Student: What chemical problem does this site on the NTP pyrophosphohydrolase MazG-like domain-containing protein pose?

Tutor: Its helices mix greasy and aromatic side chains with acidic and basic ones, so a binder has to cover hydrocarbon while accommodating nearby charges. Every structure and binding outcome here comes from computation rather than experiment.

Student: The target sequence is: MTKLEEEIEELKEALLLGEKEKAKDELGDILFVLVNLSRFLKVHPEKALSRTIRKFKTRFRYVEKRLQSMGKSFEQSNLAEMDGLWEEAKARSKRKARGAKAS

The starting design, an 88-residue minibinder, is: QSSSSREAEALASLARELAKSGMVDLAVPILELADAIEDGDPEAIATPIENILLVAAFEAEPDDDPEDRRMREFLRLRSERRFERLNS

Is the binder predicted to bind better with E17K/R82D?

Tutor: No, about the same, so the start remains the working design. In binder helix 1, Lys17 rests against target Lys12 just as Glu17 does, which suggests a contact that depends little on charge. In helix 4, Asp82 gives up the contact Arg82 makes with target Leu79.

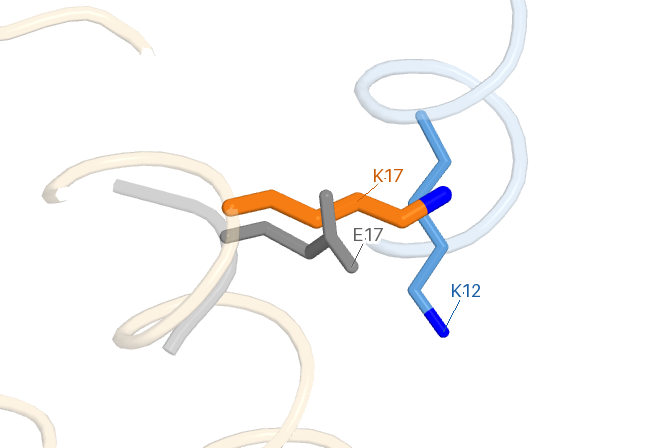
E17K beside target Lys12, with the old side chain gray, the new one orange and target residues blue. Dashes in these pictures mark polar contacts in a single prediction; only those that persist from model to model count as bonds in the text.

Student: Does L11I/L77P bring about stronger predicted binding?

Tutor: No, it weakens, and no reliable pose emerges. Binder Leu11 normally meets target Leu4, while binder Leu77 meets target Phe74 and Glu75. Proline may disrupt helix 4, and isoleucine branches closer to the backbone than leucine, but their effects cannot be separated.

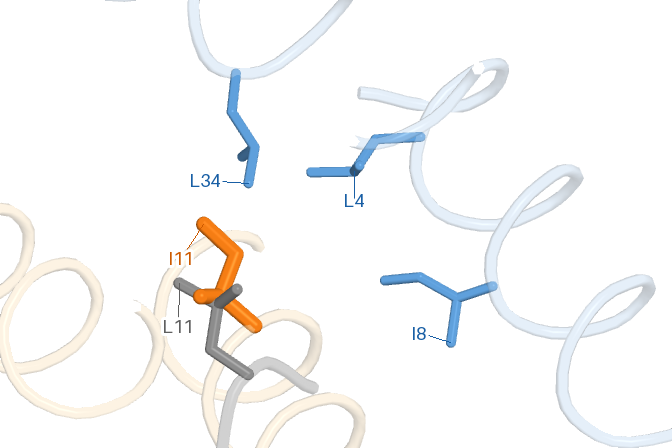
L11I with target Leu4, Ile8 and Leu34.

Student: What is the computed impact of R6A/A10I?

Tutor: Binding strength decreases, and the binder's placement becomes uncertain. Alanine cannot reproduce the salt bridge from binder Arg6 to target Glu5. Binder Ala10 only grazes target Glu5 and Ile8, though that need not mean there is room for isoleucine.

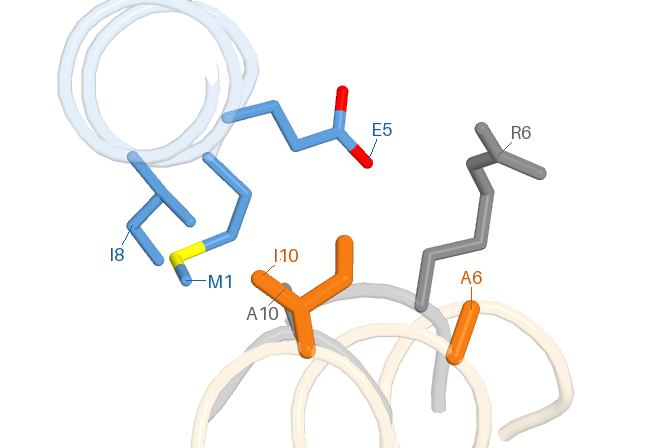
R6A/A10I with target Met1, Glu5 and Ile8.

Student: What happens if we go with E17R/E50R?

Tutor: Predicted binding gets weaker, with no dependable pose. Binder Glu17 lies against target Lys12, and Glu50, in helix 3, against target Ala48 and Thr52. Since the earlier variant tolerates lysine at 17, I suspect the long, positive Arg50 more.

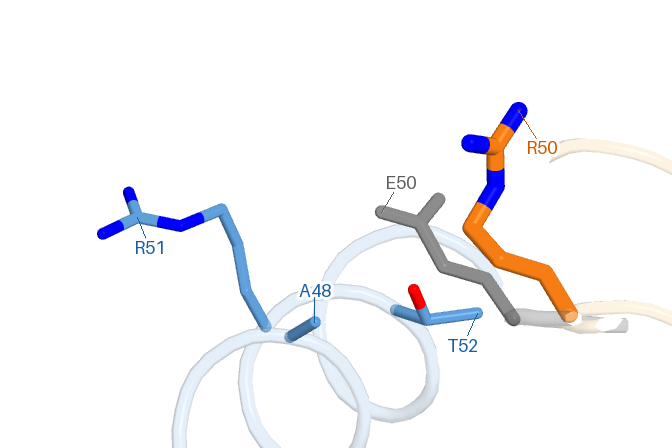
E50R with target Ala48, Arg51 and Thr52.

Student: Would you rate E17L/E67S positive, negative or null for predicted affinity?

Tutor: Negative, most likely, and the complex is poorly defined. Leucine puts pure hydrocarbon beside target Lys12, while serine removes the salt bridge from Glu67, in binder helix 4, to target Arg61. Either could contribute.

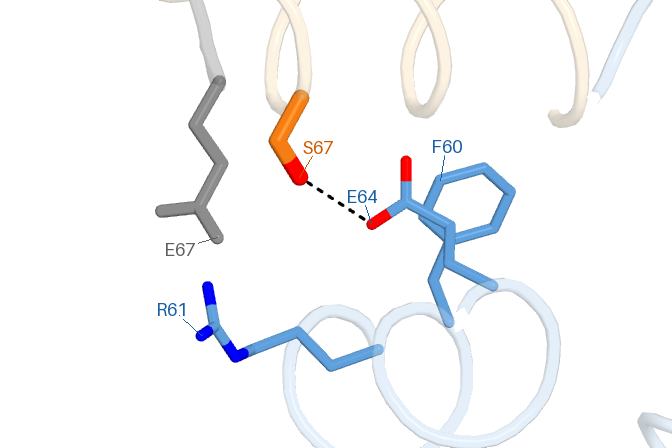
E67S with target Phe60, Arg61 and Glu64.

Student: Is this binder improved by R70E/R85K?

Tutor: It appears not; modelled binding worsens and the pose is unresolved. Binder Arg70 forms a salt bridge with target Glu64, so glutamate would turn attraction into repulsion. That seems a likelier cause than the conservative swap at binder Arg85, which merely brushes target Leu79.

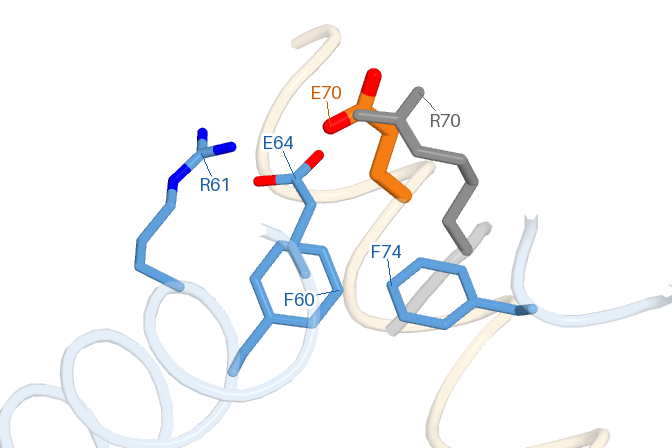
R70E with target Phe60, Arg61, Glu64 and Phe74.

Student: Does the binder bind better with S3E/P42R?

Tutor: Yes, it is predicted to, and this becomes the working design. Binder Ser3 has no lasting contact, whereas the longer Glu3 reaches target Thr2, as binder Glu7 now does too. Neither Pro42 nor Arg42, in binder helix 3, steadily touches the target here. The added contacts may help, but so might replacing a helical proline.

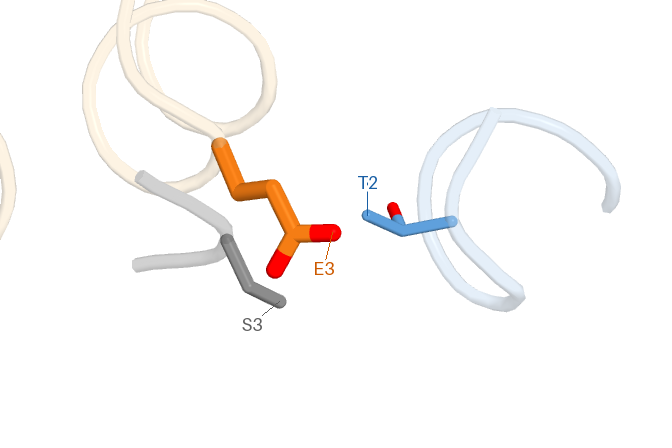
S3E with target Thr2.

Student: Does R6K/L11G bring about stronger binding than the working design?

Tutor: No, predicted binding weakens sharply, and the pose shifts. Binder Lys6 fails to keep arginine's salt bridge to target Glu5, and Gly11 loses leucine's packing against target Leu4 and Ile8. The target Thr2 contacts vanish too. Glycine removes a side chain and favors helices poorly, so helix 1 may be loosening.

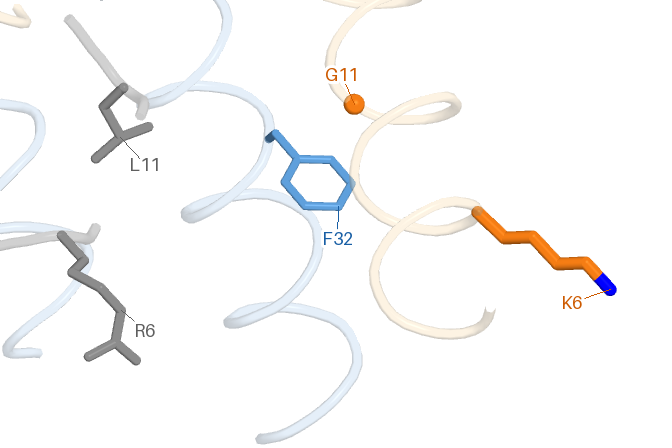
R6K/L11G with target Phe32, the old binder overlaid on the new pose.

Student: What is the impact of L33K/L54M?

Tutor: Computed binding strength decreases greatly, leaving no trustworthy pose. Leu33, in binder helix 2, touches target Leu34, and Leu54, in helix 3, touches target Ile53 and Phe56. Methionine stays nonpolar, so a lysine charge in a greasy contact is the more plausible cause.

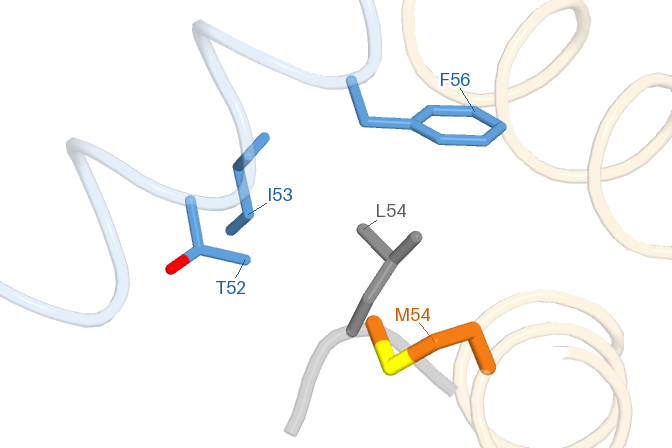
L54M with target Thr52, Ile53 and Phe56.

Student: What happens if we go with I49K/L77H?

Tutor: Binding is expected to get weaker. Ile49, in binder helix 3, packs against target Ser38 and Phe40, whereas Lys49 only skims target Leu34. Binder His77 keeps target Phe74 and trades Glu75 for Met82. The distant salt bridge from binder Arg6 to target Glu5 also disappears, so the cost may extend beyond the lost nonpolar packing.

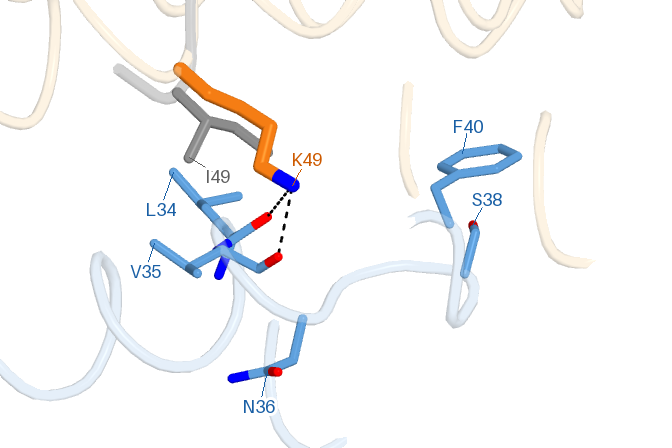
I49K with target Leu34, Val35, Asn36, Ser38 and Phe40.

Student: How would you rate A10M/F74V for predicted affinity?

Tutor: Strongly negative, most likely, without a credible pose. The binder's Phe74, in helix 4, nestles among the target's Phe56, Phe60, Val63, Phe74, Met82 and Trp86. Valine is probably too small to fill that pocket. Methionine could also crowd the spot where binder Ala10 now meets target Ile8.

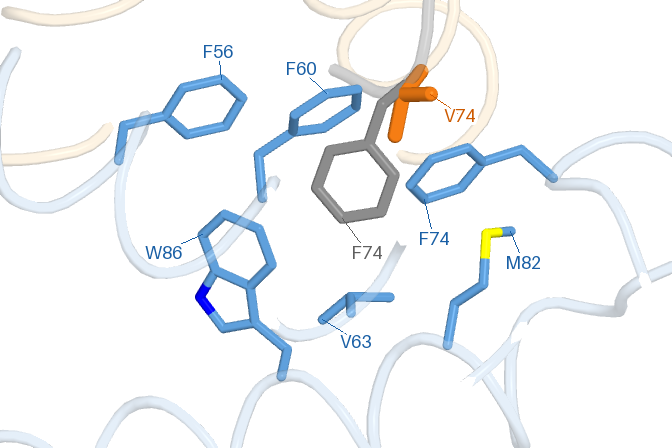
F74V with target Phe56, Phe60, Val63, Phe74, Met82 and Trp86.

Student: Is this binder improved by F74Q/R82K?

Tutor: It appears not; predicted binding worsens greatly, again with no settled pose. Glutamine brings a polar amide into that aromatic pocket. Binder Arg82, beside target Leu79, tolerates even aspartate in an earlier variant, so losing the phenyl ring is the likelier explanation.

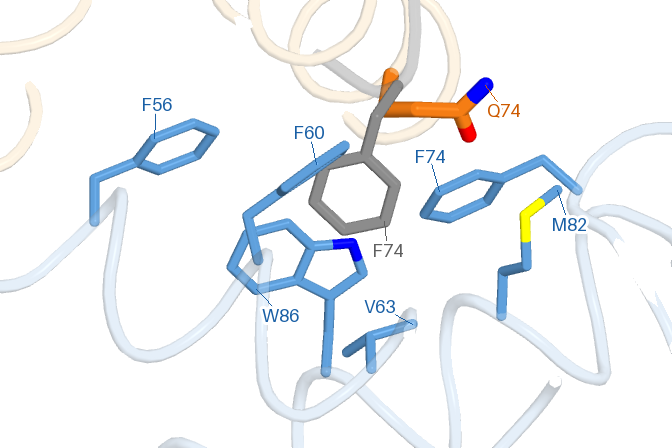
F74Q with target Phe56, Phe60, Val63, Phe74, Met82 and Trp86.

Student: Does the binder bind better with E50I/F58L?

Tutor: Yes, far better in the prediction, making this the working design. In the previous one, binder Glu50 touches target Phe40 and pairs with Lys55; Ile50 instead sits against target Pro45, Ala48 and Thr52. Binder Leu58 keeps phenylalanine's contact with target Phe56. Binder Ala46 and Leu53 also gain target Val43 and Leu49, respectively. Helix 3 seems to prefer nonpolar packing to that salt bridge, though neither mutation is tested alone.

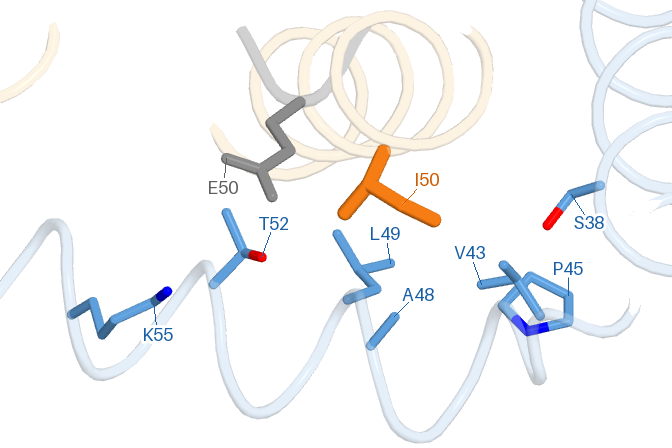
E50I with target Ser38, Val43, Pro45, Ala48, Leu49, Thr52 and Lys55.

Student: Does I52R/L58V bring about stronger binding?

Tutor: No, modelled binding weakens dramatically, and the binder has no clear placement. Binder Ile52 lies against target Leu34, where arginine's charge would probably be costly to bury. Valine at binder position 58 may also fall short of target Phe56, which both leucine and phenylalanine reach.

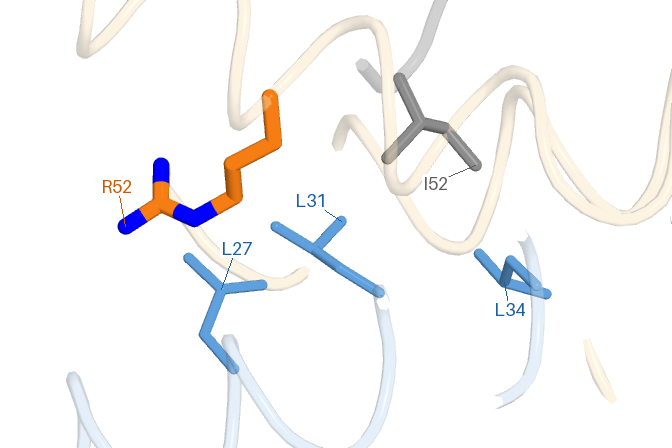
I52R with target Leu27, Leu31 and Leu34.

Student: What is the impact of L54F/E73A?

Tutor: Predicted binding strength is essentially unaffected, so the working design stays. Binder Phe54 covers the same target residues as leucine: Thr52, Ile53 and Phe56. Binder Ala73 removes a negative charge near target Glu75 but makes no steady contact. Meanwhile, binder Ile50 loses target Thr52 and binder Leu58 loses target Phe56, so gains and losses may cancel.

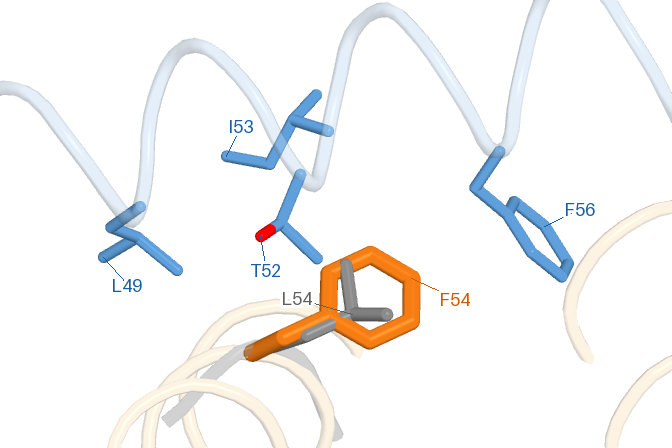
L54F with target Leu49, Thr52, Ile53 and Phe56.

Student: What happens if we go with S13H/L77T?

Tutor: Computed binding gets much weaker. Binder Ser13 hydrogen-bonds to target Lys12, which the bulkier His13 hardly reaches. Binder Thr77 keeps leucine's contact with target Phe74 and adds a hydrogen bond to Glu75, while binder Arg81 gains bonds to the target backbone. However, helix 3 loses target Val43 and Pro45. The contacts do not fully explain so large a drop.

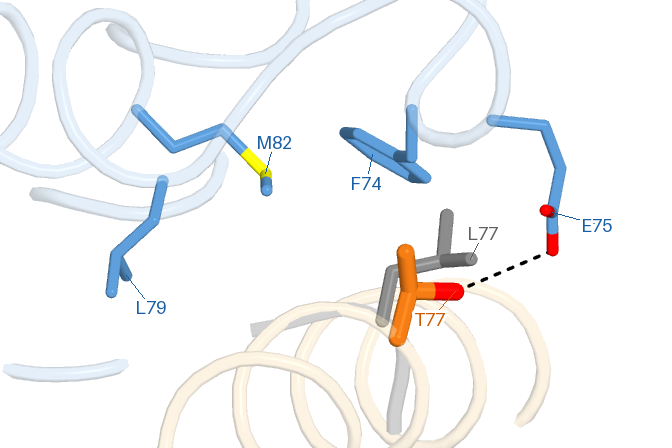
L77T with target Phe74, Glu75, Leu79 and Met82.

Student: Which design is best overall?

Tutor: The one carrying S3E/P42R/E50I/F58L, which has a confident modelled interface and far better predicted binding than the start. Its sequence is: QSESSREAEALASLARELAKSGMVDLAVPILELADAIEDGDREAIATPIINILLVAALEAEPDDDPEDRRMREFLRLRSERRFERLNS

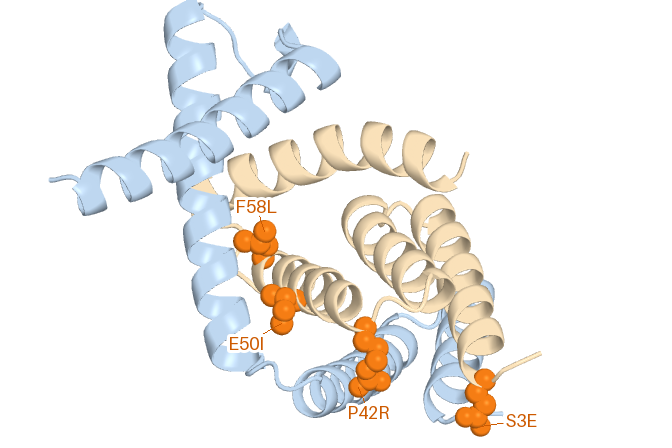
The final complex, with the target pale blue, the binder pale orange and side chains that differ from the start shown as orange spheres.

Student: So what does this target want from a binder?

Tutor: The predictions favor a long nonpolar face bordered by matched polar groups, although paired mutations make individual preferences inferences. The binder's Phe74 fills the target's aromatic pocket. Binder Ile49, Ile50, Ile52, Leu54 and Leu58 supply a hydrophobic strip along helix 3, with phenylalanine apparently tolerated at 54. Binder Leu11, Leu33 and Leu77 extend the packing, and position 10 seems to suit a small side chain.

Around that face, the favored design pairs binder Arg6 with target Glu5, Glu67 with target Arg61, and Arg70 with target Glu64. Binder Ser13 bonds to target Lys12, and Glu3 reaches target Thr2. The predictions argue against charges at binder positions 33, 49, 50 and 52, small or polar replacements at 74, glycine or proline within contacting helices, and breaking the salt bridges that design retains.